User: The target is a DUF4258 domain-containing protein from the Microgenomates group.

Target sequence: MVLKIIFTKHAKEVKFPLLAKHGFRLTEANVVVAINSPDHEDKDTEPPNVIASKSFDRRHVLRVVYKKEGDIIKVITFYPAEKGRYY

Starting antibody Fv, numbered sequentially along each chain: VH: EVQLLESGGGLVQPGGSLRLSCAASGFPIEISTMSWVRQAPGKGLEWVSSIISVVDLKYYADSVKGRFTISRDNSKNTLYLQMNSLRAEDTAVYYCARTPEGPPRPEGATVVWGQGTTVTVSS VL: QAVLTQPASLSASPGASASLTCTLRSGINVGRKLIYWYQQKPGSPPQYLLRYLSDSDKQQGSGVPSRFSGSKDASANAGILLISGLQSEDEADYYCMIVHGFRDVFGGGTKLTVL

The predicted pose of the binder on its target:
């Protein structure tokens, strides 16, 4: 089953450009990879939201907060974090 | 040079309110995880609240939930802590701190503490 | 059960080494956690010393002498701050910190006395 991943206008127009401006070269593809193939998942801290973590460089993971609503995955937010900080 | 400078502390009666400010220089506050940490007289460090880098995720210690609100103004490069319904046990020096989750730079992101601002809640 | 436990005090002689422990609660694996260390002298704000995940993934704070180093003792489930070649100015309170459940959790602090 293939789930559709939806990004908000705020994510596309504000968050990705802001991260790029400050040296975080993160894309929608990185977020999709983190959701589909996470290094770590936290389903317990903010249910029904899931927090997926995926390494994207030597020191950082991408953390993605998302919610599954039927066949759609809605990306709530995402942010870089140092490895080991949150999980 | 990265610097944090807290202000807005003072003497207030129980039930009163204060707004703390933390003026940041040398880095953009919008891409940093920022925290408030307090220290009561003669006591250790106690985390109060954090606002996560780039996002508006806010977390609070149980002791302050519902009474304190963390926020930031990116245009002024300033972090805030709105403290309502103050209690005697909120008496402390309040520090702001930047965590090392800034941009992916070699050795560039370091933890920085401000000098602190004192809040005294007393009848 | 406290998330982080530090001994309240520790004494050591000038020139010796001090090993300050930060024990994580059962259920939190020290091997996976980024551990932060801070020094605080009386009347001053805390100062960042270093953070340690592994020997290949660590950071020394700016201006912090190399005689300060981090490590972990997996069998004790503890982070360790080692201070070698102790000097009188190393007399201070030392705090460890981790993030747990989105909270910055500090240990109770260790008062290091250099006699």
């Amino acid at each position: 089953m293939v789930l559709k991943i939806i990004f908000t206008k705020h994510a596309k127009e504000v968050k990705f450009p802001l991260l790029a401006k400050h040296g975080f070269r993160l894309t929608e593809a990185n977020v999709v990879v983190a959701i589909n193939s996470p290094d770590h998942e936290d389903k317990d801290t903010e249910p029904p939201n899931v927090i997926a973590s995926k390494s994207f460089d030597r020191r950082h993971v991408l953390r993605v907060v998302y919610k599954k609503e039927g066949d759609i995955i809605k990306v709530i937010t995402f942010y870089p974090a140092e490895k080991g900080r949150y999980y | 040079e990265v610097q944090l400078l807290e202000s807005g502390g003072g003497l207030v009666q129980p039930g009163g309110s204060l707004r703390l400010s933390c003026a940041a220089s040398g880095f953009p506050i919008e891409i940093s995880t920022m925290s408030w940490v307090r220290q009561a007289p003669g006591k250790g460090l106690e985390w109060v609240s954090s606002i996560i880098s780039v996002v508006d995720l806010k977390y609070y210690a149980d002791s302050v939930k519902g009474r304190f609100t963390i926020s930031r103004d990116n245009s002024k490069n300033t972090l805030y802590l709105q403290m309502n319904s103050l209690r005697a046990e909120d008496t402390a020096v309040y520090y702001c701190a930047r965590t090392p989750e800034g941009p992916p730079r070699p050795e560039g992101a370091t933890v920085v503490w401000g000098q602190g601002t004192t809040v005294t809640v007393s009848s | 059960q406290a998330v982080l436990t530090q001994p309240a005090s520790l004494s050591a002689s000038p020139g010796a080494s001090a090993s300050l422990t930060c024990t994580l609660r059962s259920g939190i694996n020290v091997g996976r956690k980024l551990i932060y260390w801070y020094q605080q002298k009386p009347g001053s704000p805390p100062q960042y010393l270093l953070r340690y995940l592994s020997d290949s993934d660590k950071q020394q704070g700016s201006g912090v002498p190399s005689r300060f180093s981090g490590s972990k003792d997996a069998s004790a489930n503890a982070g360790i701050l080692l201070i070698s070649g102790l000097q009188s100015e190393d007399e201070a309170d030392y705090y460890c910190m981790i993030v747990h459940g989105f909270r910055d959790v500090f240990g109770g602090g260790t008062k290091l006395t250099v006699l």

Model: All structures and binding effects here are predictions, not measurements.

User: The first trial pairs heavy-chain S53R in CDR-H2 with heavy-chain P104G in CDR-H3. S53 grazes target Y79, and P104 grazes target D57 and H60. Does this variant outperform the parent, meaning the best design so far?

Model: No, they are predicted to perform alike, so the parent stays. R53 rests against target F24 and P80, G104 skims target F24 and H60, and heavy-chain L57 loses target Y79. Gains and losses may cancel.

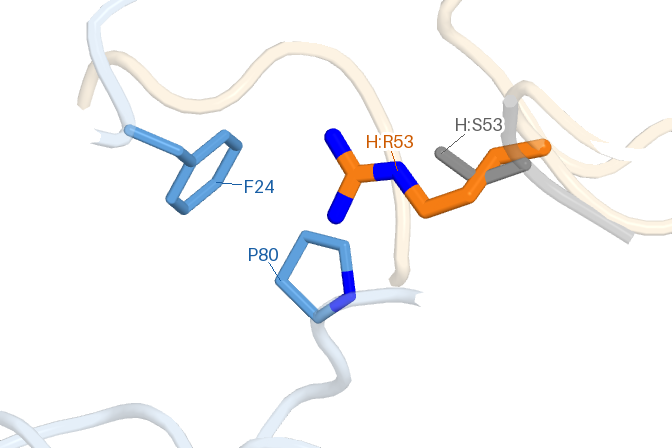
Heavy-chain S53R near target F24 and P80, with the old side chain gray, the new one orange and target residues blue. These views use one predicted model apiece and draw its polar contacts as dashes; the text counts only contacts that most of the models share.

User: Heavy-chain Y59 in CDR-H2 hydrogen-bonds to target E46, and light-chain L53 in CDR-L2 lies against target K83. With Y59F and L53N, is binding tighter or looser?

Model: Far looser, by prediction, so both are dropped. No reliable pose emerges. Phenylalanine lacks the hydroxyl for bonding to E46, a plausible cause, but L53N may contribute.

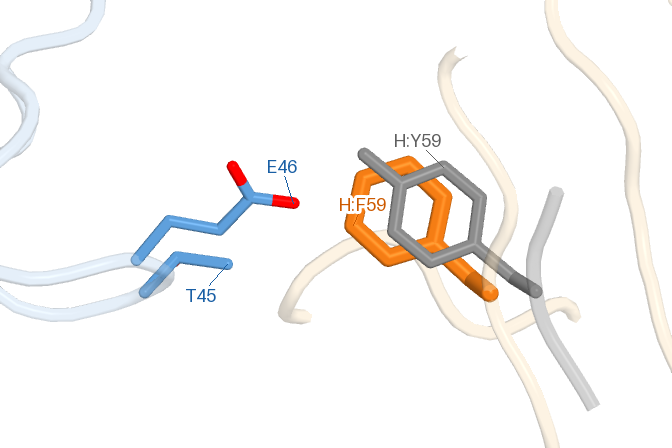
Heavy-chain Y59F near target T45 and E46.

User: Heavy-chain E30 in CDR-H1 leans on target L18. Is E30S neutral for binding?

Model: Yes, it is predicted to be neutral, and the parent stays. Serine hardly reaches L18, while heavy-chain S53 settles against target Y79. The glutamate's packing seems dispensable here.

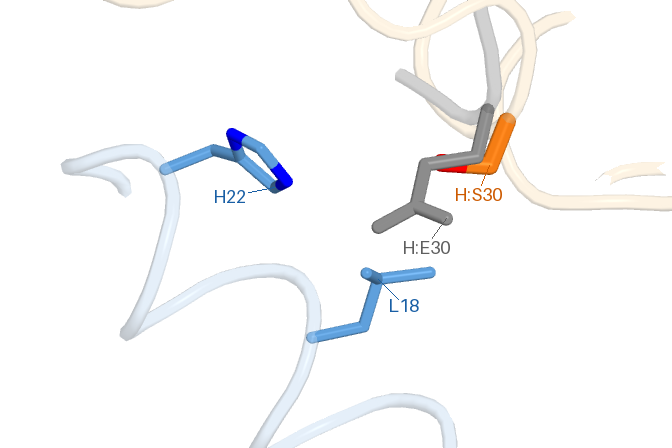
Heavy-chain E30S near target L18 and H22.

User: Heavy-chain Y59L alone replaces the tyrosine bonded to target E46. Is it affinity-enhancing, affinity-reducing or affinity-neutral?

Model: Affinity-reducing in the prediction, so Y59 stays. The pose is uncertain, but both replacements tried lack the hydroxyl, which suggests that donating a hydrogen bond to this carboxylate matters.

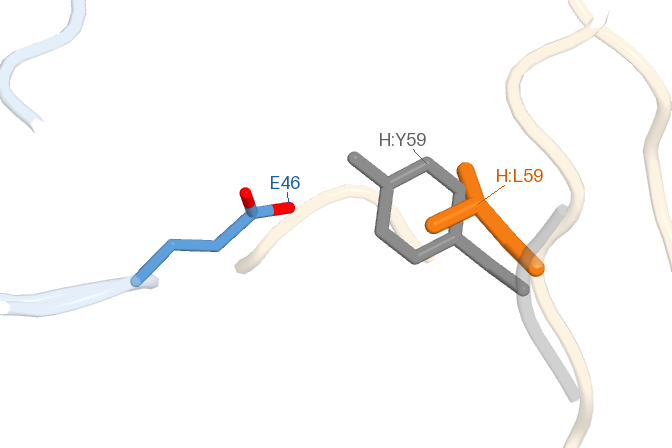
Heavy-chain Y59L near target E46.

User: Heavy-chain T99 in CDR-H3 contacts target R85. Light-chain framework R51 forms a salt bridge with target E82, close to target R59. True or false: T99S with R51S changes binding very little.

Model: True, as modelled, so neither is kept. S99 hydrogen-bonds to R85, while S51 has no lasting contact. Relief from repulsion by R59 may offset the lost salt bridge.

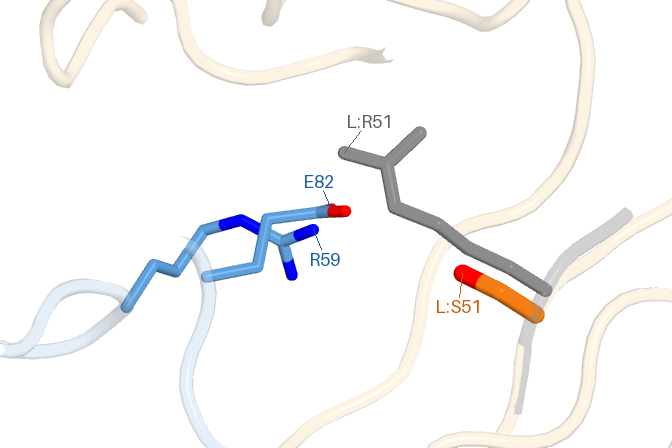
Light-chain R51S near target R59 and E82.

User: Heavy-chain R105 in CDR-H3 brushes target H22, and light-chain F102 in CDR-L3 sits against target T45, I51 and Y86. Does R105S with F102G outperform the parent?

Model: No, predicted binding is similar, and the parent stands. S105 makes no stable contact, and G102 only grazes T45. The aromatic ring apparently adds little overall, despite its packing.

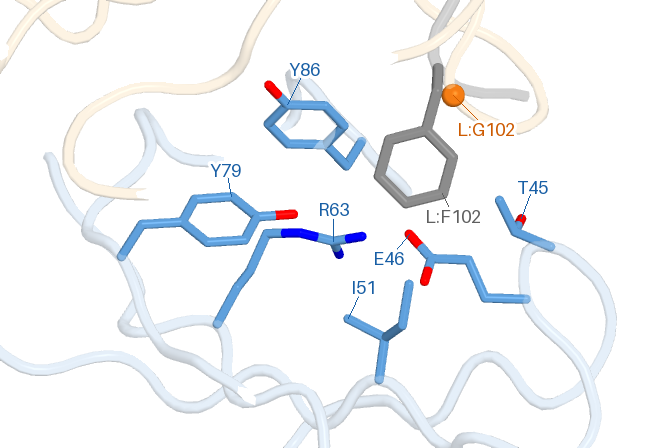
Light-chain F102G near target T45, I51 and Y86.

User: Heavy-chain T99W and light-chain F102Q revisit the threonine on target R85 and the ring on target T45, I51 and Y86. Tighter or looser?

Model: Neither; computed affinity roughly matches the parent, which stays. W99 still contacts R85, Q102 lightly touches the ring's old patch and its surroundings, and heavy-chain L57 loses target Y79. Position 99 seems to have room for bulk.

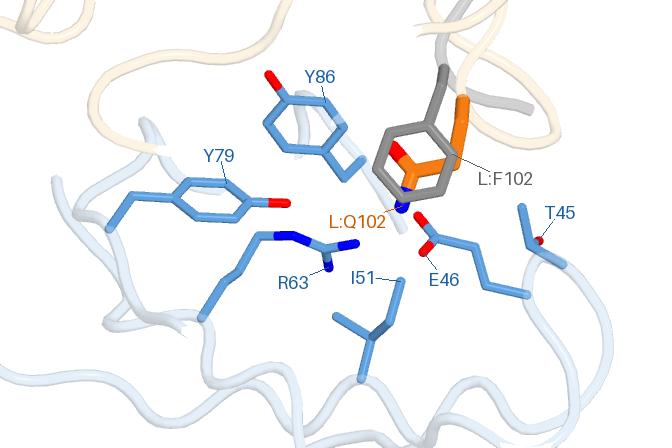
Light-chain F102Q near target T45, E46, I51, R63, Y79 and Y86.

User: Is heavy-chain T99Y with light-chain R51T neutral? The old residues meet target R85 and E82, respectively.

Model: Yes, neutral by prediction, and neither carries forward. Y99 lies against R85 and T51 disengages. Heavy-chain L57 loses target Y79, and light-chain S56 loses its backbone hydrogen bond to target R58. The E82 salt bridge again looks dispensable.

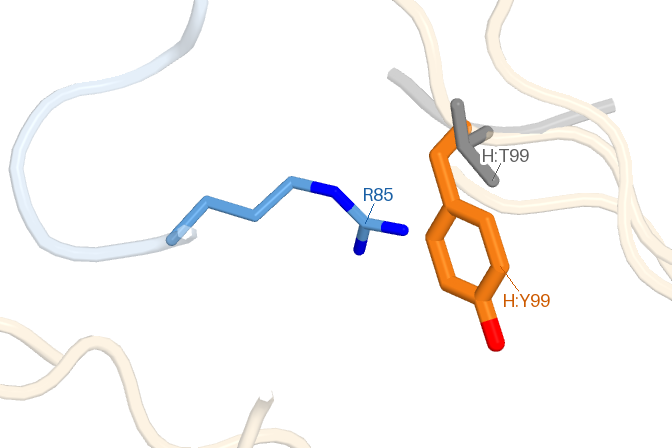
Heavy-chain T99Y near target R85.

User: Heavy-chain S53 grazes target Y79, and light-chain V99 in CDR-L3 nestles against target R85 and Y86. How would you categorise S53G with V99I?

Model: As affinity-reducing in the prediction, so both are discarded. There is no dependable pose to explain it. Isoleucine might crowd a snug site, or glycine might loosen CDR-H2.

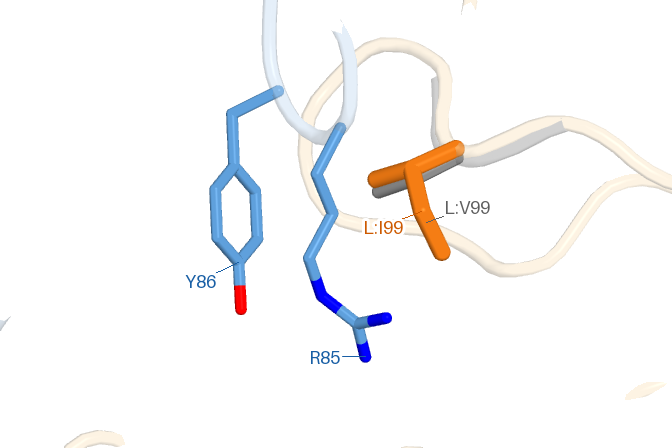
Light-chain V99I near target R85 and Y86.

User: Heavy-chain G102 in CDR-H3 skims target F24 and H60. Light-chain L34 in CDR-L1 contacts target E82, G84 and R85, with a backbone-to-backbone hydrogen bond to G84. True or false: G102D with L34H changes binding very little.

Model: False; predicted binding deteriorates sharply, and the parent stays. The pose is unresolved. Histidine may fit poorly in the leucine's place, or aspartate may strain a turn suited to glycine, but the trial cannot separate them.

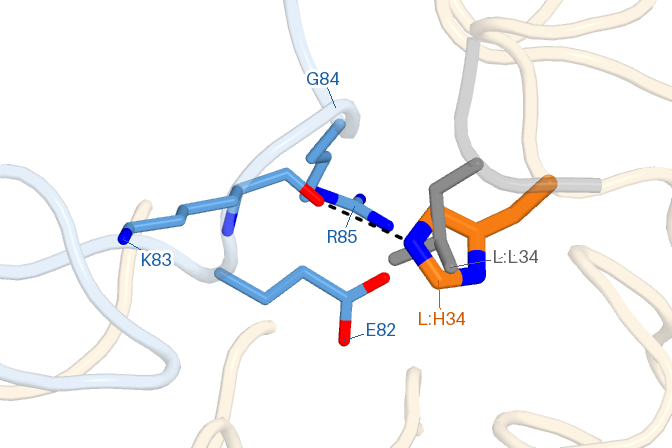
Light-chain L34H near target E82, K83, G84 and R85.

User: Heavy-chain I31 in CDR-H1 touches target L18 and H22, and heavy-chain I52 in CDR-H2 touches target Y79 and Y86. Does I31H with I52Y outperform the parent?

Model: No, it is predicted to underperform and is set aside. With no trustworthy pose, one can only infer that a larger, more polar ring disturbs at least one of these hydrophobic contacts.

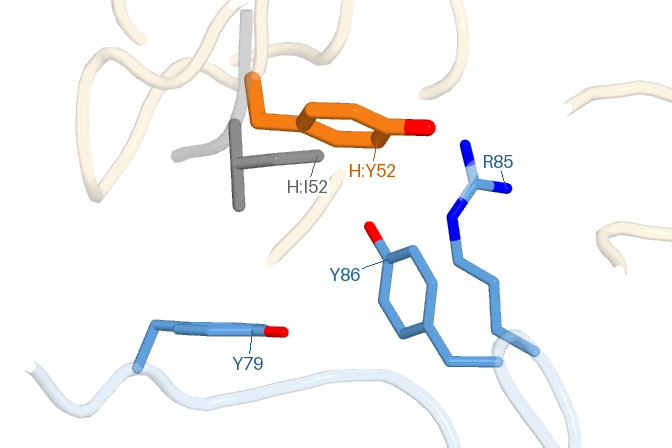
Heavy-chain I52Y near target Y79, R85 and Y86.

User: Heavy-chain P104 lightly touches target D57 and H60. Is the P104R variant tighter or looser?

Model: Tighter, as computed, and it becomes the parent. R104 only brushes target H22, G23 and F24, while light-chain R51 loses its packing against target E82. These contacts do not explain the gain.

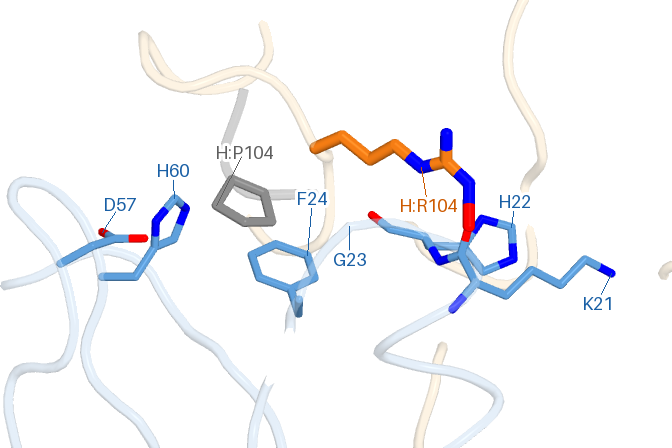
Heavy-chain P104R near target H22, G23, F24, D57 and H60.

User: In this parent, heavy-chain V55 in CDR-H2 rests on target Y79, and light-chain F102 on target T45, I51 and Y86. Is V55A with F102N neutral?

Model: No, it is predicted to be highly beneficial, and both mutations join the parent. A55 fits against target T77 and Y79, with a backbone hydrogen bond to T77, and N102 hydrogen-bonds to target E46. Alanine may let the backbone approach, while asparagine's amide suits a carboxylate. Neither is tested alone, so the credit cannot be assigned.

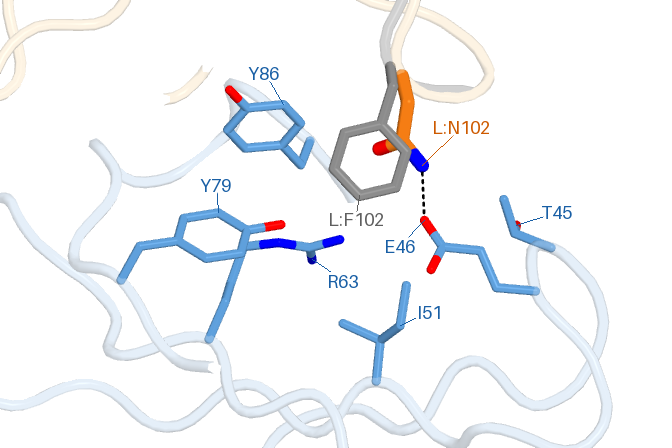
Light-chain F102N near target T45, E46, I51 and Y86.

User: Heavy-chain R104 now has no persistent contact, and light-chain D57 in CDR-L2 forms a salt bridge with target R58. How would you categorise R104P with D57Y?

Model: Affinity-neutral by prediction, so the parent is retained. P104 lies against target G23 and F24, while Y57 contacts target R59 and E82 and hydrogen-bonds to E82. The tyrosine may compensate for losing arginine, or arginine may matter less in this background.

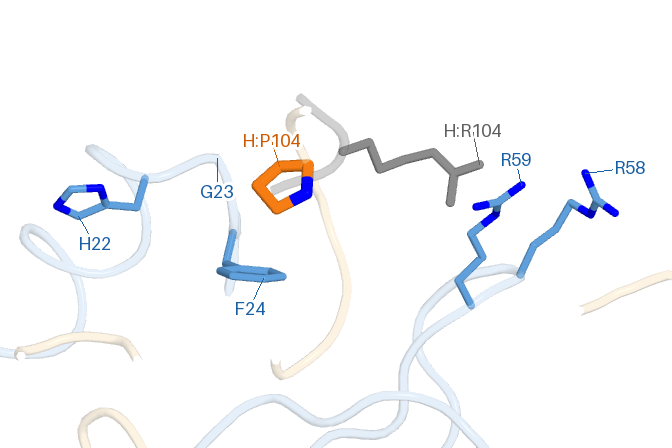
Heavy-chain R104P near target H22, G23 and F24.

User: Light-chain R51 pairs with target E82 near target R59, and light-chain L53 leans on target K83. True or false: R51Q with L53R changes binding very little.

Model: True in the prediction, and neither is adopted. Q51 hydrogen-bonds to E82, and R53 stays against K83 despite their like charges. Light-chain N102 gains target Y86, but heavy-chain A55 loses its bond to target T77 and heavy-chain L57 loses target Y79. Arginine's long aliphatic stem may stand in for leucine.

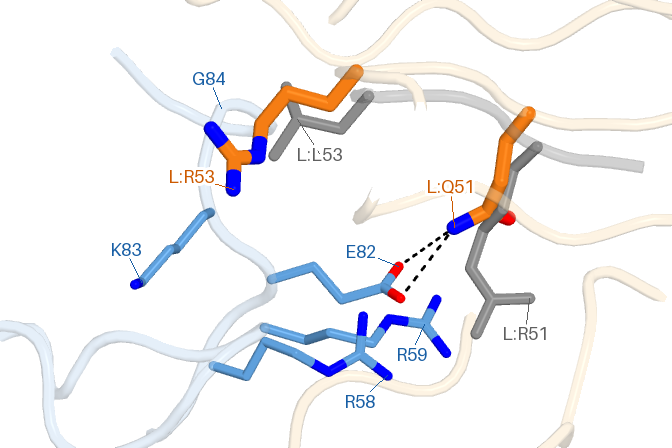
Light-chain L53R and R51Q near target R59, E82 and K83.

User: Heavy-chain V54 in CDR-H2 contacts target K15 and L19, while light-chain G101 in CDR-L3 has no regular partner. Does V54S with G101N outperform the parent?

Model: Yes, it is predicted to outperform, and both are kept. S54 makes a backbone hydrogen bond to K15, and N101 grazes target T45. Heavy-chain E30 gains a salt bridge to target K21, plus packing and a hydrogen bond with target H22. The heavy chain may sit better along this helix, though either mutation could be responsible.

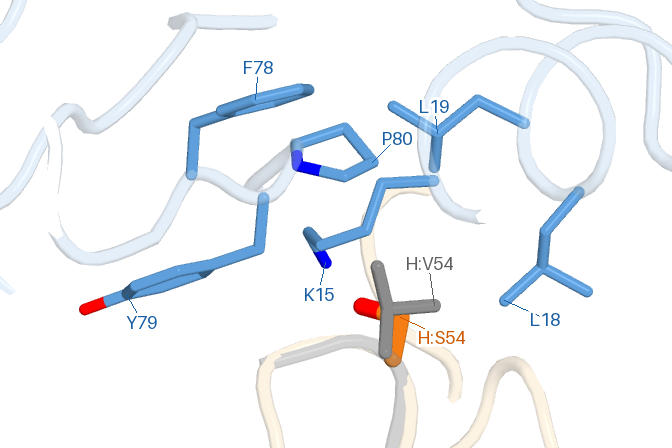
Heavy-chain V54S near target K15, L18 and L19.

User: Which design is best overall?

Model: The one carrying heavy-chain V54S, V55A and P104R with light-chain G101N and F102N. It is predicted to bind far better than the start, with a confidently modelled interface.

Its sequence: VH: EVQLLESGGGLVQPGGSLRLSCAASGFPIEISTMSWVRQAPGKGLEWVSSIISSADLKYYADSVKGRFTISRDNSKNTLYLQMNSLRAEDTAVYYCARTPEGPRRPEGATVVWGQGTTVTVSS VL: QAVLTQPASLSASPGASASLTCTLRSGINVGRKLIYWYQQKPGSPPQYLLRYLSDSDKQQGSGVPSRFSGSKDASANAGILLISGLQSEDEADYYCMIVHNNRDVFGGGTKLTVL

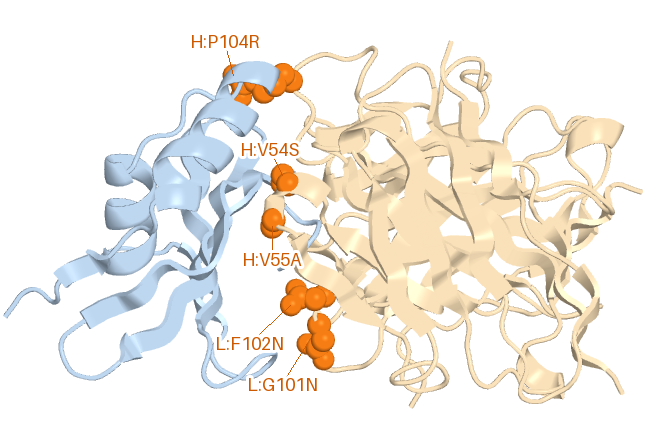
The final complex, with the target pale blue, the binder pale orange and side chains that differ from the start as orange spheres.

User: What does this target want from a binder?

Model: Around target G84, R85 and Y86, the predictions favor keeping aliphatic light-chain L34 and V99. Light-chain K33, Y36 and D104 add polar bonds to R85, though no trial varies them. Heavy-chain I52 and L57 cover target Y79, and heavy-chain I31 meets target H22.

Target E46 appears to prefer hydrogen-bond donors, namely heavy-chain Y59 and light-chain N102. Small residues at heavy-chain 54 and 55 accompany backbone bonds to target K15 and T77, although both come from paired mutations. Arginine is favored at heavy-chain 104, where it ends up bonding to target G23 and D57, but its contacts vary between designs. Heavy-chain 99 and light-chain 51 tolerate varied side chains.

The predictions argue against replacing heavy-chain Y59. They also disfavor heavy-chain I31H with I52Y, heavy-chain S53G with light-chain V99I, and especially heavy-chain G102D with light-chain L34H, which suggests caution about adding bulk where aliphatic residues already fit.